User: The target is the HTH domain-containing protein, Cro/C1-type, from Desulfonema limicola.
Target sequence: MVKFNLKKLISEQEFKEKRRISVREISEITGISKTTLSLIANSKGDYKTNSENIEKLCQYFNCTPNDLMTIVPDPPDGGEQREGEKVK
Starting binder, a nanobody numbered sequentially along its chain: QVQLVESGGGLVQAGASLRLSCAASGSLASDKGGIYGWYRQAPGKQRELVAAIITKLGSTNYADSVKGRFTISRDRAKNMVYLQMNSLKPEDTAVYYCNFRLVYDGGAEQSWGQGTQVTVSS

The predicted pose of the binder on its target:
Amino acid sequence: MVKFNLKKLISEQEFKEKRRISVREISEITGISKTTLSLIANSKGDYKTNSENIEKLCQYFNCTPNDLMTIVPDPPDGGEQREGEKVK
Amino acid sequence: QVQLVESGGGLVQAGASLRLSCAASGSLASDKGGIYGWYRQAPGKQRELVAAIITKLGSTNYADSVKGRFTISRDRAKNMVYLQMNSLKPEDTAVYYCNFRLVYDGGAEQSWGQGTQVTVSS
């Protein structure tokens, strides 16, 4: 499964810019719908998106796909497990 | 950091056209990616996105209020970004700002220009 670090990237950018950055702002710049961005942000590894959205988000955050995405093992059965998907 | 300088604003009649320019300088001159945006802010209102271009993909996005009238474009060789504004309306009156977000594997940065005034009289 693929986990997205969108919330982390937003928080880091908000710290650098000393302001809130909404999903609406990201949607307006990238053209990615607010619904899609919310699904990406709240994903627990089960949401799939296309490579165009990955590219747009990486360009928005000036990051690599590795910064945006973490590959996590699929849950063995009946549950979702959090891996060390966060950097620290 | 990058510096952005807007030009091309002015006073025009409703229905006229203007072309705004944004000159980017500094470390961005060698940048192979990024997102340019034009924003505007009318008196008493929040700054809003008008148009964006993701340079590596060439994809553009526009605010609904300007779709079909405004076109964002980029000249990579000159590090220039343009906003062609056609069929201008009084509600397009605002200060227009160029924005750049740096696309690079080493970090994320954002730069703003000083703004250029556009006034559309009826």
């Amino acid at each position: 499964m693929v986990k997205f670090n969108l919330k982390k990237l937003i928080s880091e950018q908000e710290f650098k810019e000393k302001r809130r950055i909404s999903v609406r702002e990201i949607s307006e710049i990238t053209g990615i719908s607010k619904t899609t961005l919310s699904l990406i942000a709240n994903s627990k590894g089960d949401y799939k998106t296309n490579s165009e959205n990955i590219e747009k988000l990486c360009q928005y955050f000036n990051c690599t796909p590795n910064d945006l995405m973490t590959i996590v093992p699929d849950p063995p059965d009946g549950g979702e497990q959090r891996e060390g998907e966060k950097v620290k | 950091q990058v510096q952005l300088v807007e030009s091309g604003g002015g006073l025009v009649q409703a229905g006229a056209s203007l072309r705004l320019s944004c000159a980017a300088s500094g470390s961005l001159a060698s940048d192979k990616g990024g997102i340019y945006g034009w924003y505007r802010q009318a008196p008493g209102k929040q700054r809003e996105l008008v148009a964006a271009i993701i340079t590596k993909l060439g994809s553009t996005n526009y605010a609904d209020s300007v779709k079909g009238r405004f076109t964002i474009s980029r000249d990579r060789a000159k590090n220039m970004v343009y906003l062609q504004m056609n069929s201008l309306k009084p509600e397009d009156t605002a200060v227009y700002y160029c924005n750049f977000r740096l696309v690079y594997d080493g970090g994320a940065e954002q730069s703003w220009g000083q703004g250029t005034q556009v006034t559309v009289s009826s």
None of the binders discussed here has been made or tested; the structures and the binding effects alike are computed predictions. The first variant makes one swap in CDR3, the longest of the binder's three variable loops: G107→P. What does it do?

Advisor: It is predicted to impair binding, so the starting design remains the parent. In that parent, the binder's G107 has no lasting contact with the target, so no lost contact explains the result. The variant's complex isn't modelled with confidence either. Proline is much more rigid than glycine, so the swap may disturb the shape of CDR3, whose neighboring residues do touch the target.

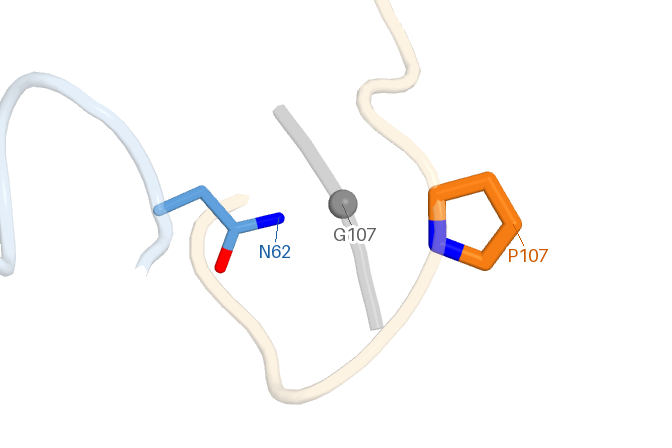
G107→P in close-up, with the target's N62 drawn; the old side chain is gray, the new one orange and the target blue. Here and below, any dashes link polar atoms that lie close in one sampled model; a bond that most other predictions lack is treated as absent in the text.

User: Next is R101→I, also in CDR3. It trades a long, positively charged side chain for a shorter, greasy one. How does it fare?

Advisor: Computed binding goes down, and the parent keeps R101. There, the arginine forms a salt bridge with the target's E17 and lies against Y60, although the target's R19, another positive charge, is close by. Isoleucine has no charge to pair with E17, which probably accounts for much of the loss. No reliable pose emerges for the variant, so any new contacts of I101 are unknown.

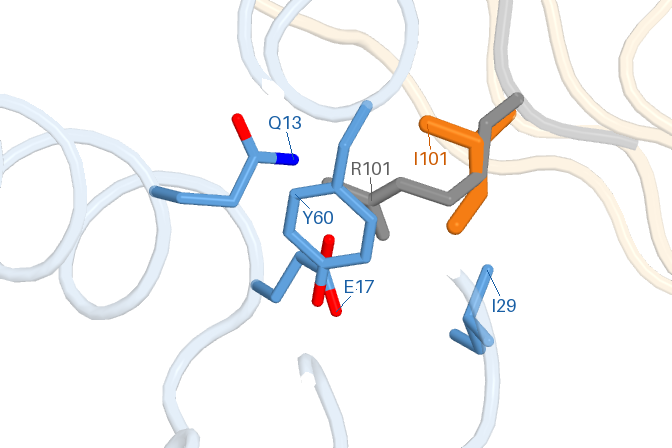
R101→I in close-up, the variant laid onto the earlier design's pose, with the target's Q13, E17, I29 and Y60 drawn.

User: What about two swaps at once, N61→F in CDR2 and Y104→F in CDR3?

Advisor: This pair is inferior by the score, and neither swap is kept. In the parent, the side chain of N61 hydrogen-bonds to the backbone of the target's E28, and the residue also rests against G31. Y104 makes only slight contact with N62. Phenylalanine can't form the hydrogen bond that asparagine's side chain does, so N61→F is the likelier source of trouble, but the two swaps were not separated. The variant's pose is uncertain as well.

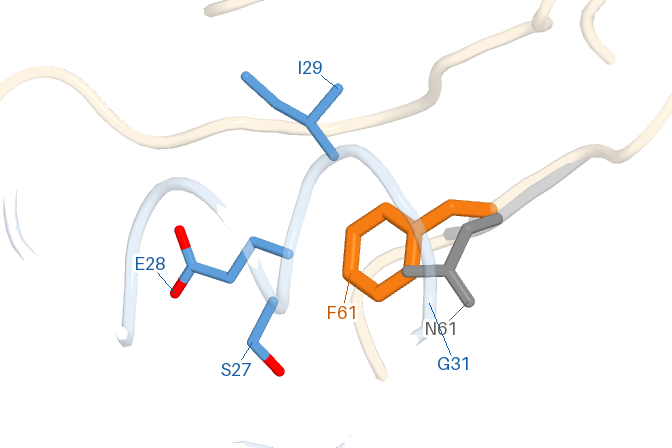
N61→F in close-up, the variant laid onto the earlier design's pose, with the target's S27, E28, I29 and G31 drawn.

User: Now S30→N in CDR1 together with T55→V in CDR2. What is the effect?

Advisor: The predicted effect is positive, a plain gain, and the variant becomes the new parent with N30 and V55 in place. The contacts don't explain why: neither position steadily touches the target before or after the swaps. Nor can the gain be assigned to one swap, since they came together.

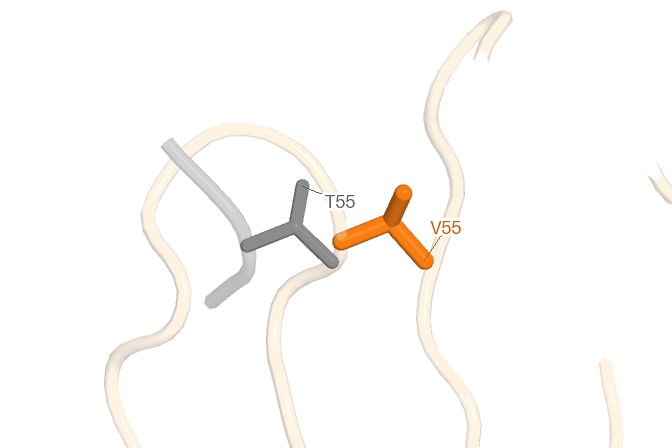
T55→V in close-up, with no target residue near enough to be drawn.

User: With N30 and V55 in the parent, take another CDR3 pair: Y104→W and G107→S.

Advisor: Predicted affinity falls, and both swaps are dropped. In this parent, the backbone of Y104 hydrogen-bonds to the target's K16. W104 loses that bond and only grazes N62, while position 107 touches K16 lightly with either residue. Tryptophan's extra bulk may shift the loop enough to cost the backbone bond, though the serine could also contribute.

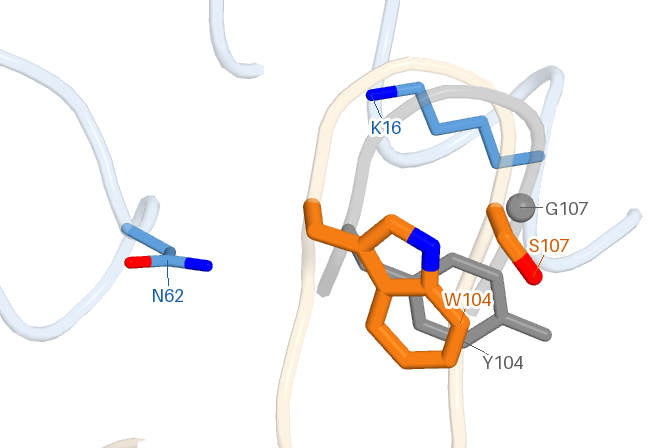
Y104→W and G107→S in close-up, with the target's K16 and N62 drawn.

User: And K32→D in CDR1, which turns a positive charge into a negative one?

Advisor: It is predicted to impair binding, so K32 stays in the parent. Neither the lysine nor the aspartate steadily touches the target. Elsewhere, the binder's A108 gains a contact with the target's K16, while L57 loses its contact with K56. That lost contact may play a part, but the contacts give no clear reason for the result.

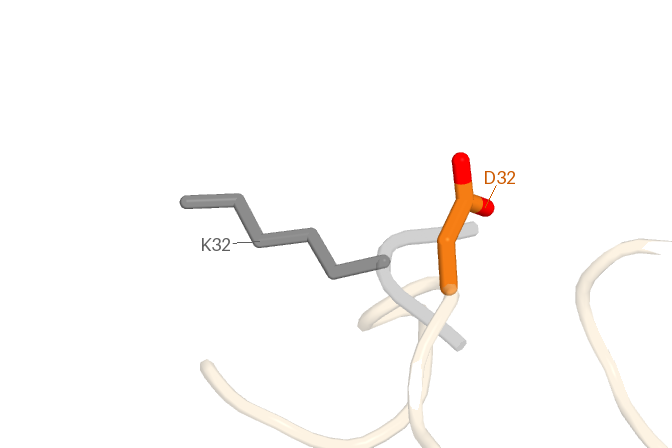
K32→D in close-up, with no target residue near enough to be drawn.

User: Consider I35→F in CDR1 with N61→I in CDR2. Both new side chains are hydrophobic.

Advisor: The predicted effect is strongly negative, and the parent is unchanged. I35 lies against the target's I29 and Y60, while N61 provides the side-chain hydrogen bond to the backbone of E28. Isoleucine at 61 can't make that bond, and phenylalanine at 35 is bulkier than the residue it replaces. Either could be at fault, and no dependable pose shows what the new residues do.

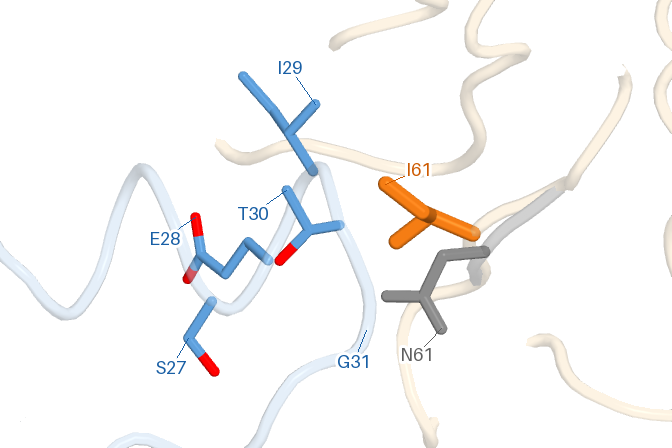
N61→I in close-up, the variant laid onto the earlier design's pose, with the target's S27, E28, I29, T30 and G31 drawn.

User: How about L57→Y in CDR2 with R101→M in CDR3?

Advisor: By the score, this variant is far inferior to the parent, which keeps L57 and R101. The leucine packs against the target's E55, K56 and Q59, and the arginine pairs with E17. Methionine is long like arginine but uncharged, so the salt bridge must go, just as it does with isoleucine. Tyrosine's bulk and polar hydroxyl may add to the harm, but the pair doesn't show how much each swap costs. The modelled complex is again not trustworthy.

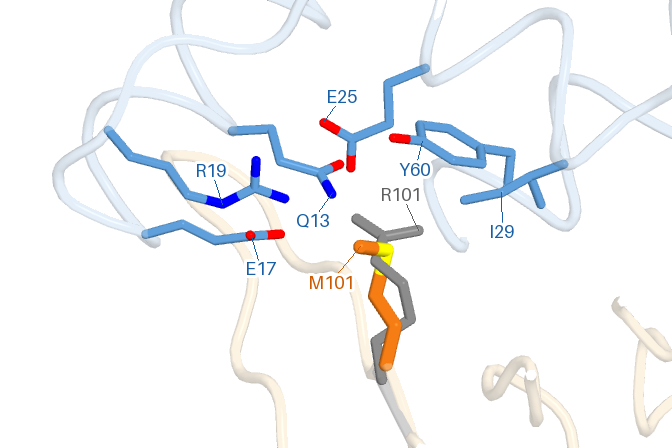
R101→M in close-up, the variant laid onto the earlier design's pose, with the target's Q13, E17, R19, E25, I29 and Y60 drawn.

User: I35→L in CDR1 and A52→T in CDR2 look like milder changes. What happens there?

Advisor: Computed binding drops sharply, and neither swap is carried forward. Both parent residues touch the target's I29, and I35 also reaches Y60. Leucine is as hydrophobic as isoleucine but branches differently, while threonine is larger and more polar than alanine. A tightly filled patch could be sensitive to either change. Still, the swaps came together, and the model settles on no clear pose.

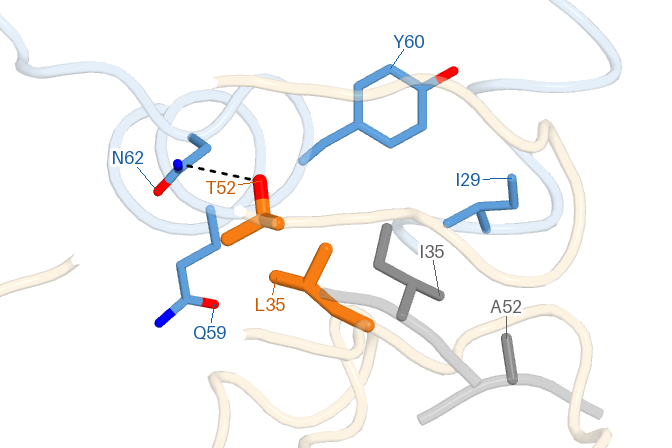
I35→L and A52→T in close-up, with the target's I29, Q59, Y60 and N62 drawn.

User: Then L102→M in CDR3, one hydrophobic side chain for another?

Advisor: Predicted binding is essentially unchanged, so the parent stays with L102. Both leucine and methionine make only light contact with the target's N62. They are similar in size and both are greasy, which fits the neutral result.

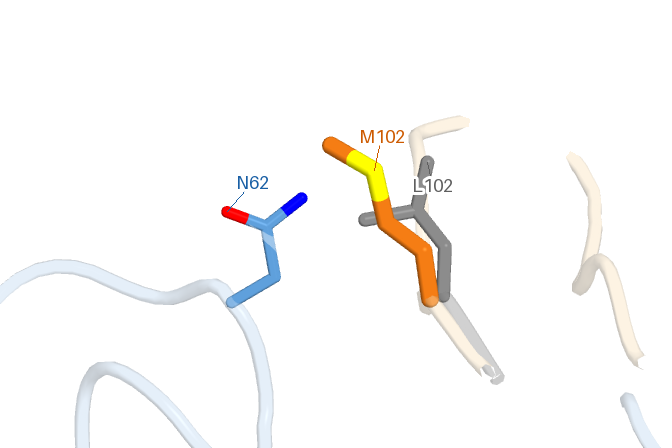
L102→M in close-up, with the target's N62 drawn.

User: Back to position 57 in CDR2, this time alone: L57→W.

Advisor: Predicted affinity falls, and L57 is retained. The leucine touches E55, K56 and Q59 on the target, but the tryptophan keeps only Q59. The binder's K56 also loses its contact with Q59. There are gains elsewhere: S59 hydrogen-bonds to Q59, N61 packs against T30, and A108 against K16. By the prediction, these don't make up for the loss. Tryptophan is probably too large to sit where leucine does.

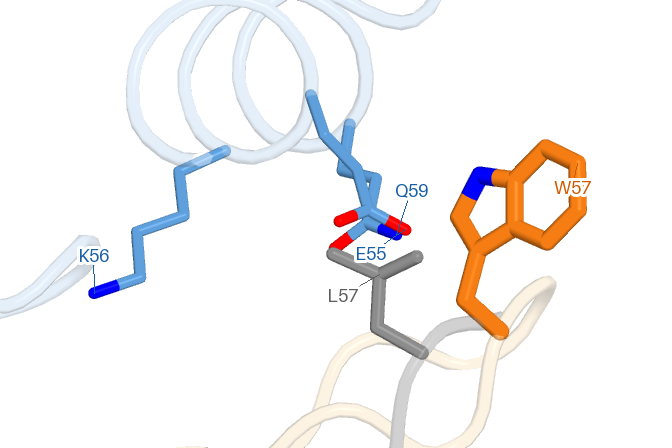
L57→W in close-up, with the target's E55, K56 and Q59 drawn.

User: What do R101→S and L102→I do together in CDR3?

Advisor: They are predicted to impair binding severely, and the parent keeps both original residues. Serine is short and uncharged, so R101's salt bridge with the target's E17 is lost. L102 touches N62 only lightly, which makes the arginine the likelier cause, though this pair alone can't prove it. The variant has no pose firm enough to read.

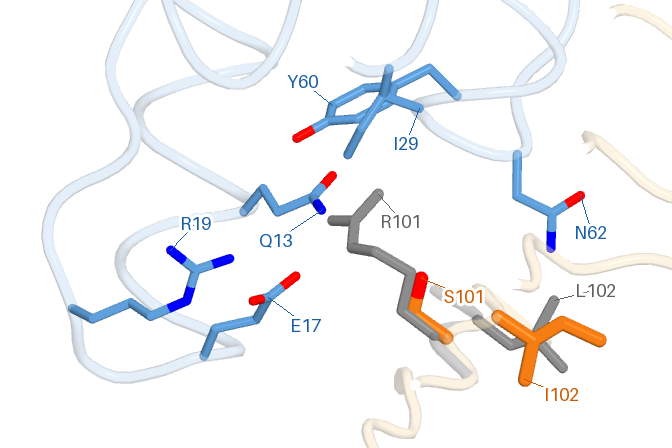
R101→S and L102→I in close-up, the variant laid onto the earlier design's pose, with the target's Q13, E17, R19, I29, Y60 and N62 drawn.

User: I54→V in CDR2 removes just one carbon. Does that matter?

Advisor: By the prediction, very much: the effect is strongly negative, and I54 stays. It packs against the target's Q59. Valine is equally greasy but smaller, so it may fill that spot less well. The size of the drop is surprising for so small a change, and without a confident pose the contacts can't fully explain it.

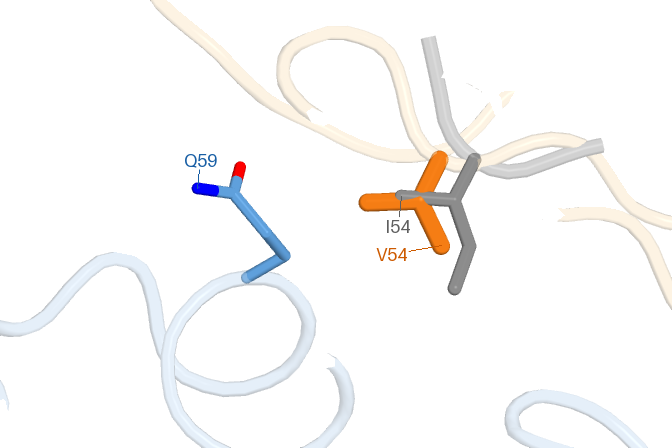
I54→V in close-up, with the target's Q59 drawn.

User: Now N61→D in CDR2 with V103→F in CDR3.

Advisor: This variant scores far below the parent, which is left as it was. N61→D keeps a polar side chain of similar size but adds a negative charge near the target's E28, which is also negative; that may weaken the asparagine's hydrogen bond to the E28 backbone. V103 packs on Q13 and forms a backbone hydrogen bond to N62, and the much larger phenylalanine may not fit there. The blame can't be divided, and the pose is unreliable.

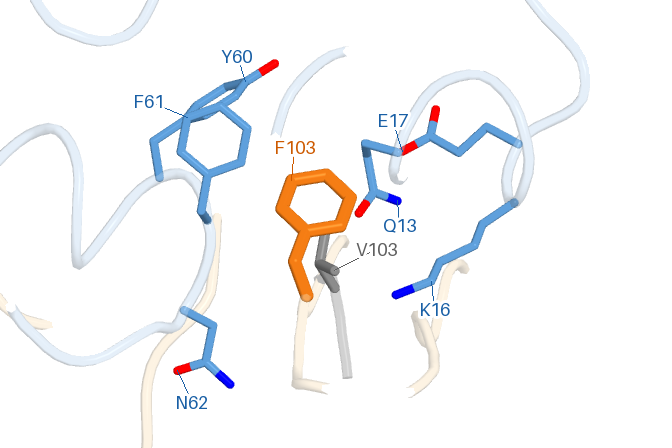
V103→F in close-up, with the target's Q13, K16, E17, Y60, F61 and N62 drawn.

User: Position 104 in CDR3 again, on its own: Y104→L.

Advisor: Predicted affinity rises by a large margin, and L104 joins N30 and V55 in the new parent. The leucine itself has no steady contact with the target, and the backbone bond from position 104 to K16 is gone. However, the backbone of the neighboring D105 now bonds to K16, and V103 packs on F61 and N62. Leucine is smaller than tyrosine, which may let the loop settle more closely against the target.

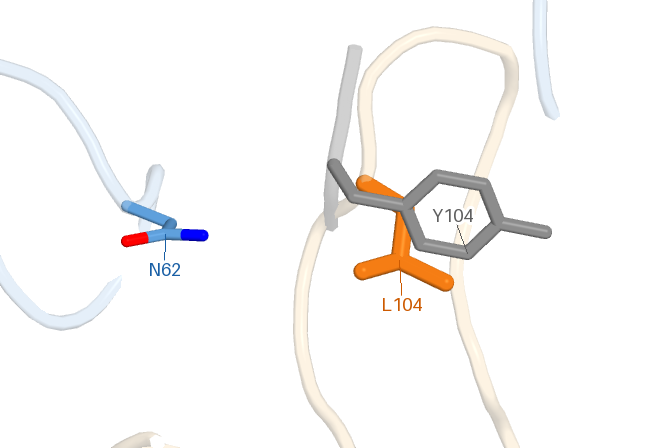
Y104→L in close-up, with the target's N62 drawn.

User: On that parent, what do D31→Y and K32→D do together in CDR1?

Advisor: Computed binding goes up, a plain improvement, and both swaps enter the parent. Y31 brushes the target's N62, which D31 did not steadily touch; D32, like K32, makes no steady contact. Tyrosine's larger, aromatic side chain may therefore help. K32→D alone was unfavorable in an earlier parent, but D31→Y was never tried by itself, so its share remains uncertain.

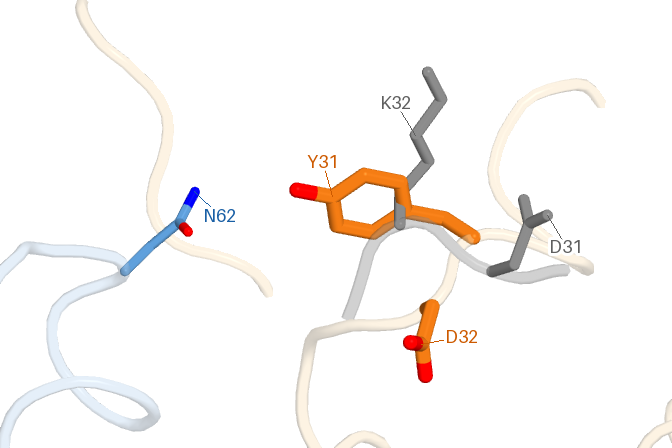
D31→Y and K32→D in close-up, with the target's N62 drawn.

User: Next, L102→S and G107→D, both in CDR3.

Advisor: The pair is predicted to weaken binding greatly, and the parent keeps L102 and G107. In this parent, L102 packs against the target's N62, and the backbone of G107 hydrogen-bonds to Q13. Serine is smaller and more polar than leucine, while aspartate brings bulk and charge where glycine has no side chain. Either could do the damage, and the variant's pose is too uncertain to say which.

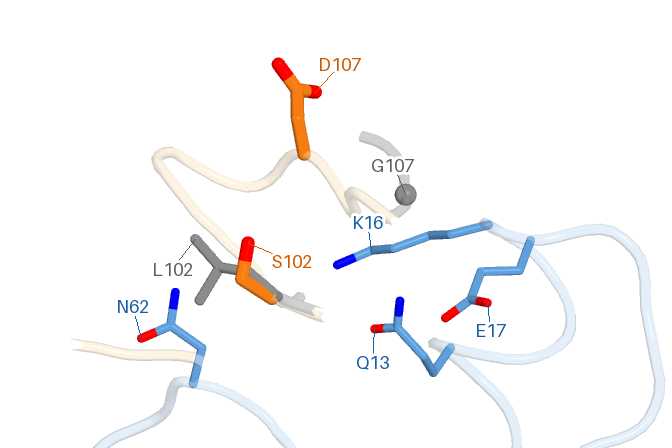
L102→S and G107→D in close-up, the variant laid onto the earlier design's pose, with the target's Q13, K16, E17 and N62 drawn.

User: And L57→R in CDR2, with the target's E55 and K56 both nearby?

Advisor: It is far inferior by the score, so L57 stays. The leucine packs on E55, K56 and Q59. Arginine might attract E55, but it would also repel K56, and it gives up leucine's compact, greasy surface. That may be why the charge doesn't pay, though no confident pose confirms it.

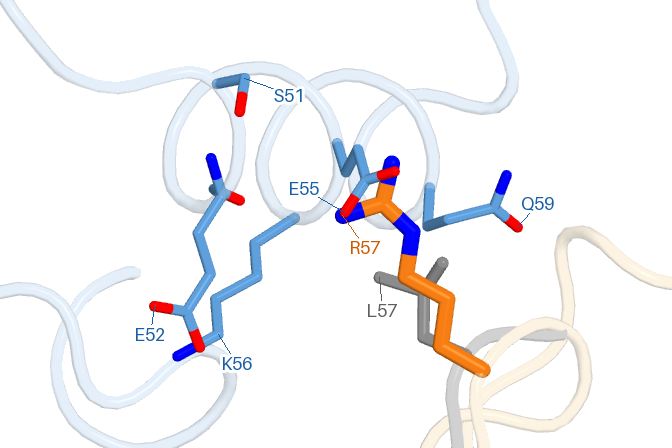
L57→R in close-up, the variant laid onto the earlier design's pose, with the target's S51, E52, E55, K56 and Q59 drawn.

User: Which design is the best overall, then?

Advisor: It is the parent that L57→R was tried on, carrying S30→N, D31→Y, K32→D, T55→V and Y104→L. It is predicted to bind far better than the starting design, and its interface is modelled with confidence.
Final binder sequence: QVQLVESGGGLVQAGASLRLSCAASGSLANYDGGIYGWYRQAPGKQRELVAAIIVKLGSTNYADSVKGRFTISRDRAKNMVYLQMNSLKPEDTAVYYCNFRLVLDGGAEQSWGQGTQVTVSS

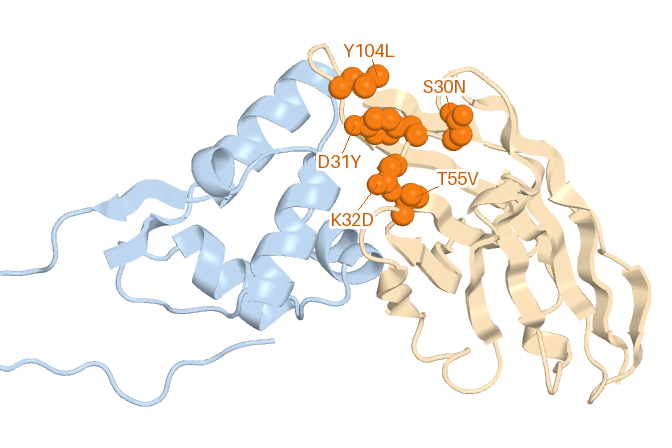
The whole final complex, with the target in pale blue, the binder in pale orange and the side chains that differ from the start as orange spheres.

User: What does this target want from a binder?

Advisor: The predictions favor a compact hydrophobic patch from CDR1 and CDR2. I35 and A52 meet the target's I29, with I35 also on Y60, while I54 and L57 cover K56 and Q59, and L57 reaches E55. Keep these side chains greasy and close to their present size. I54→V, L57→W and L57→R all lose on their own; the evidence at 35 and 52 comes only from paired swaps.

Beside that patch, position 61 seems to need asparagine, whose side chain bonds to the E28 backbone. Phenylalanine, isoleucine and aspartate all appear in losing variants, though always with a second swap.

In CDR3, position 101 calls for a positive charge to pair with E17; isoleucine fails there alone, and methionine and serine fail in pairs. Position 102 accepts leucine or methionine. V103, D105 and G107 offer backbone hydrogen bonds to N62, K16 and Q13, so the loop's shape matters: avoid proline at 107, and be wary of bulk at 103 and 107. Leucine at 104 is the clearest single gain, even though it doesn't steadily touch the target itself.

Tyrosine at 31 may help by touching N62, but it was tested only alongside K32→D. The gain from N30 and V55 is likewise shared, and the contacts leave it unexplained.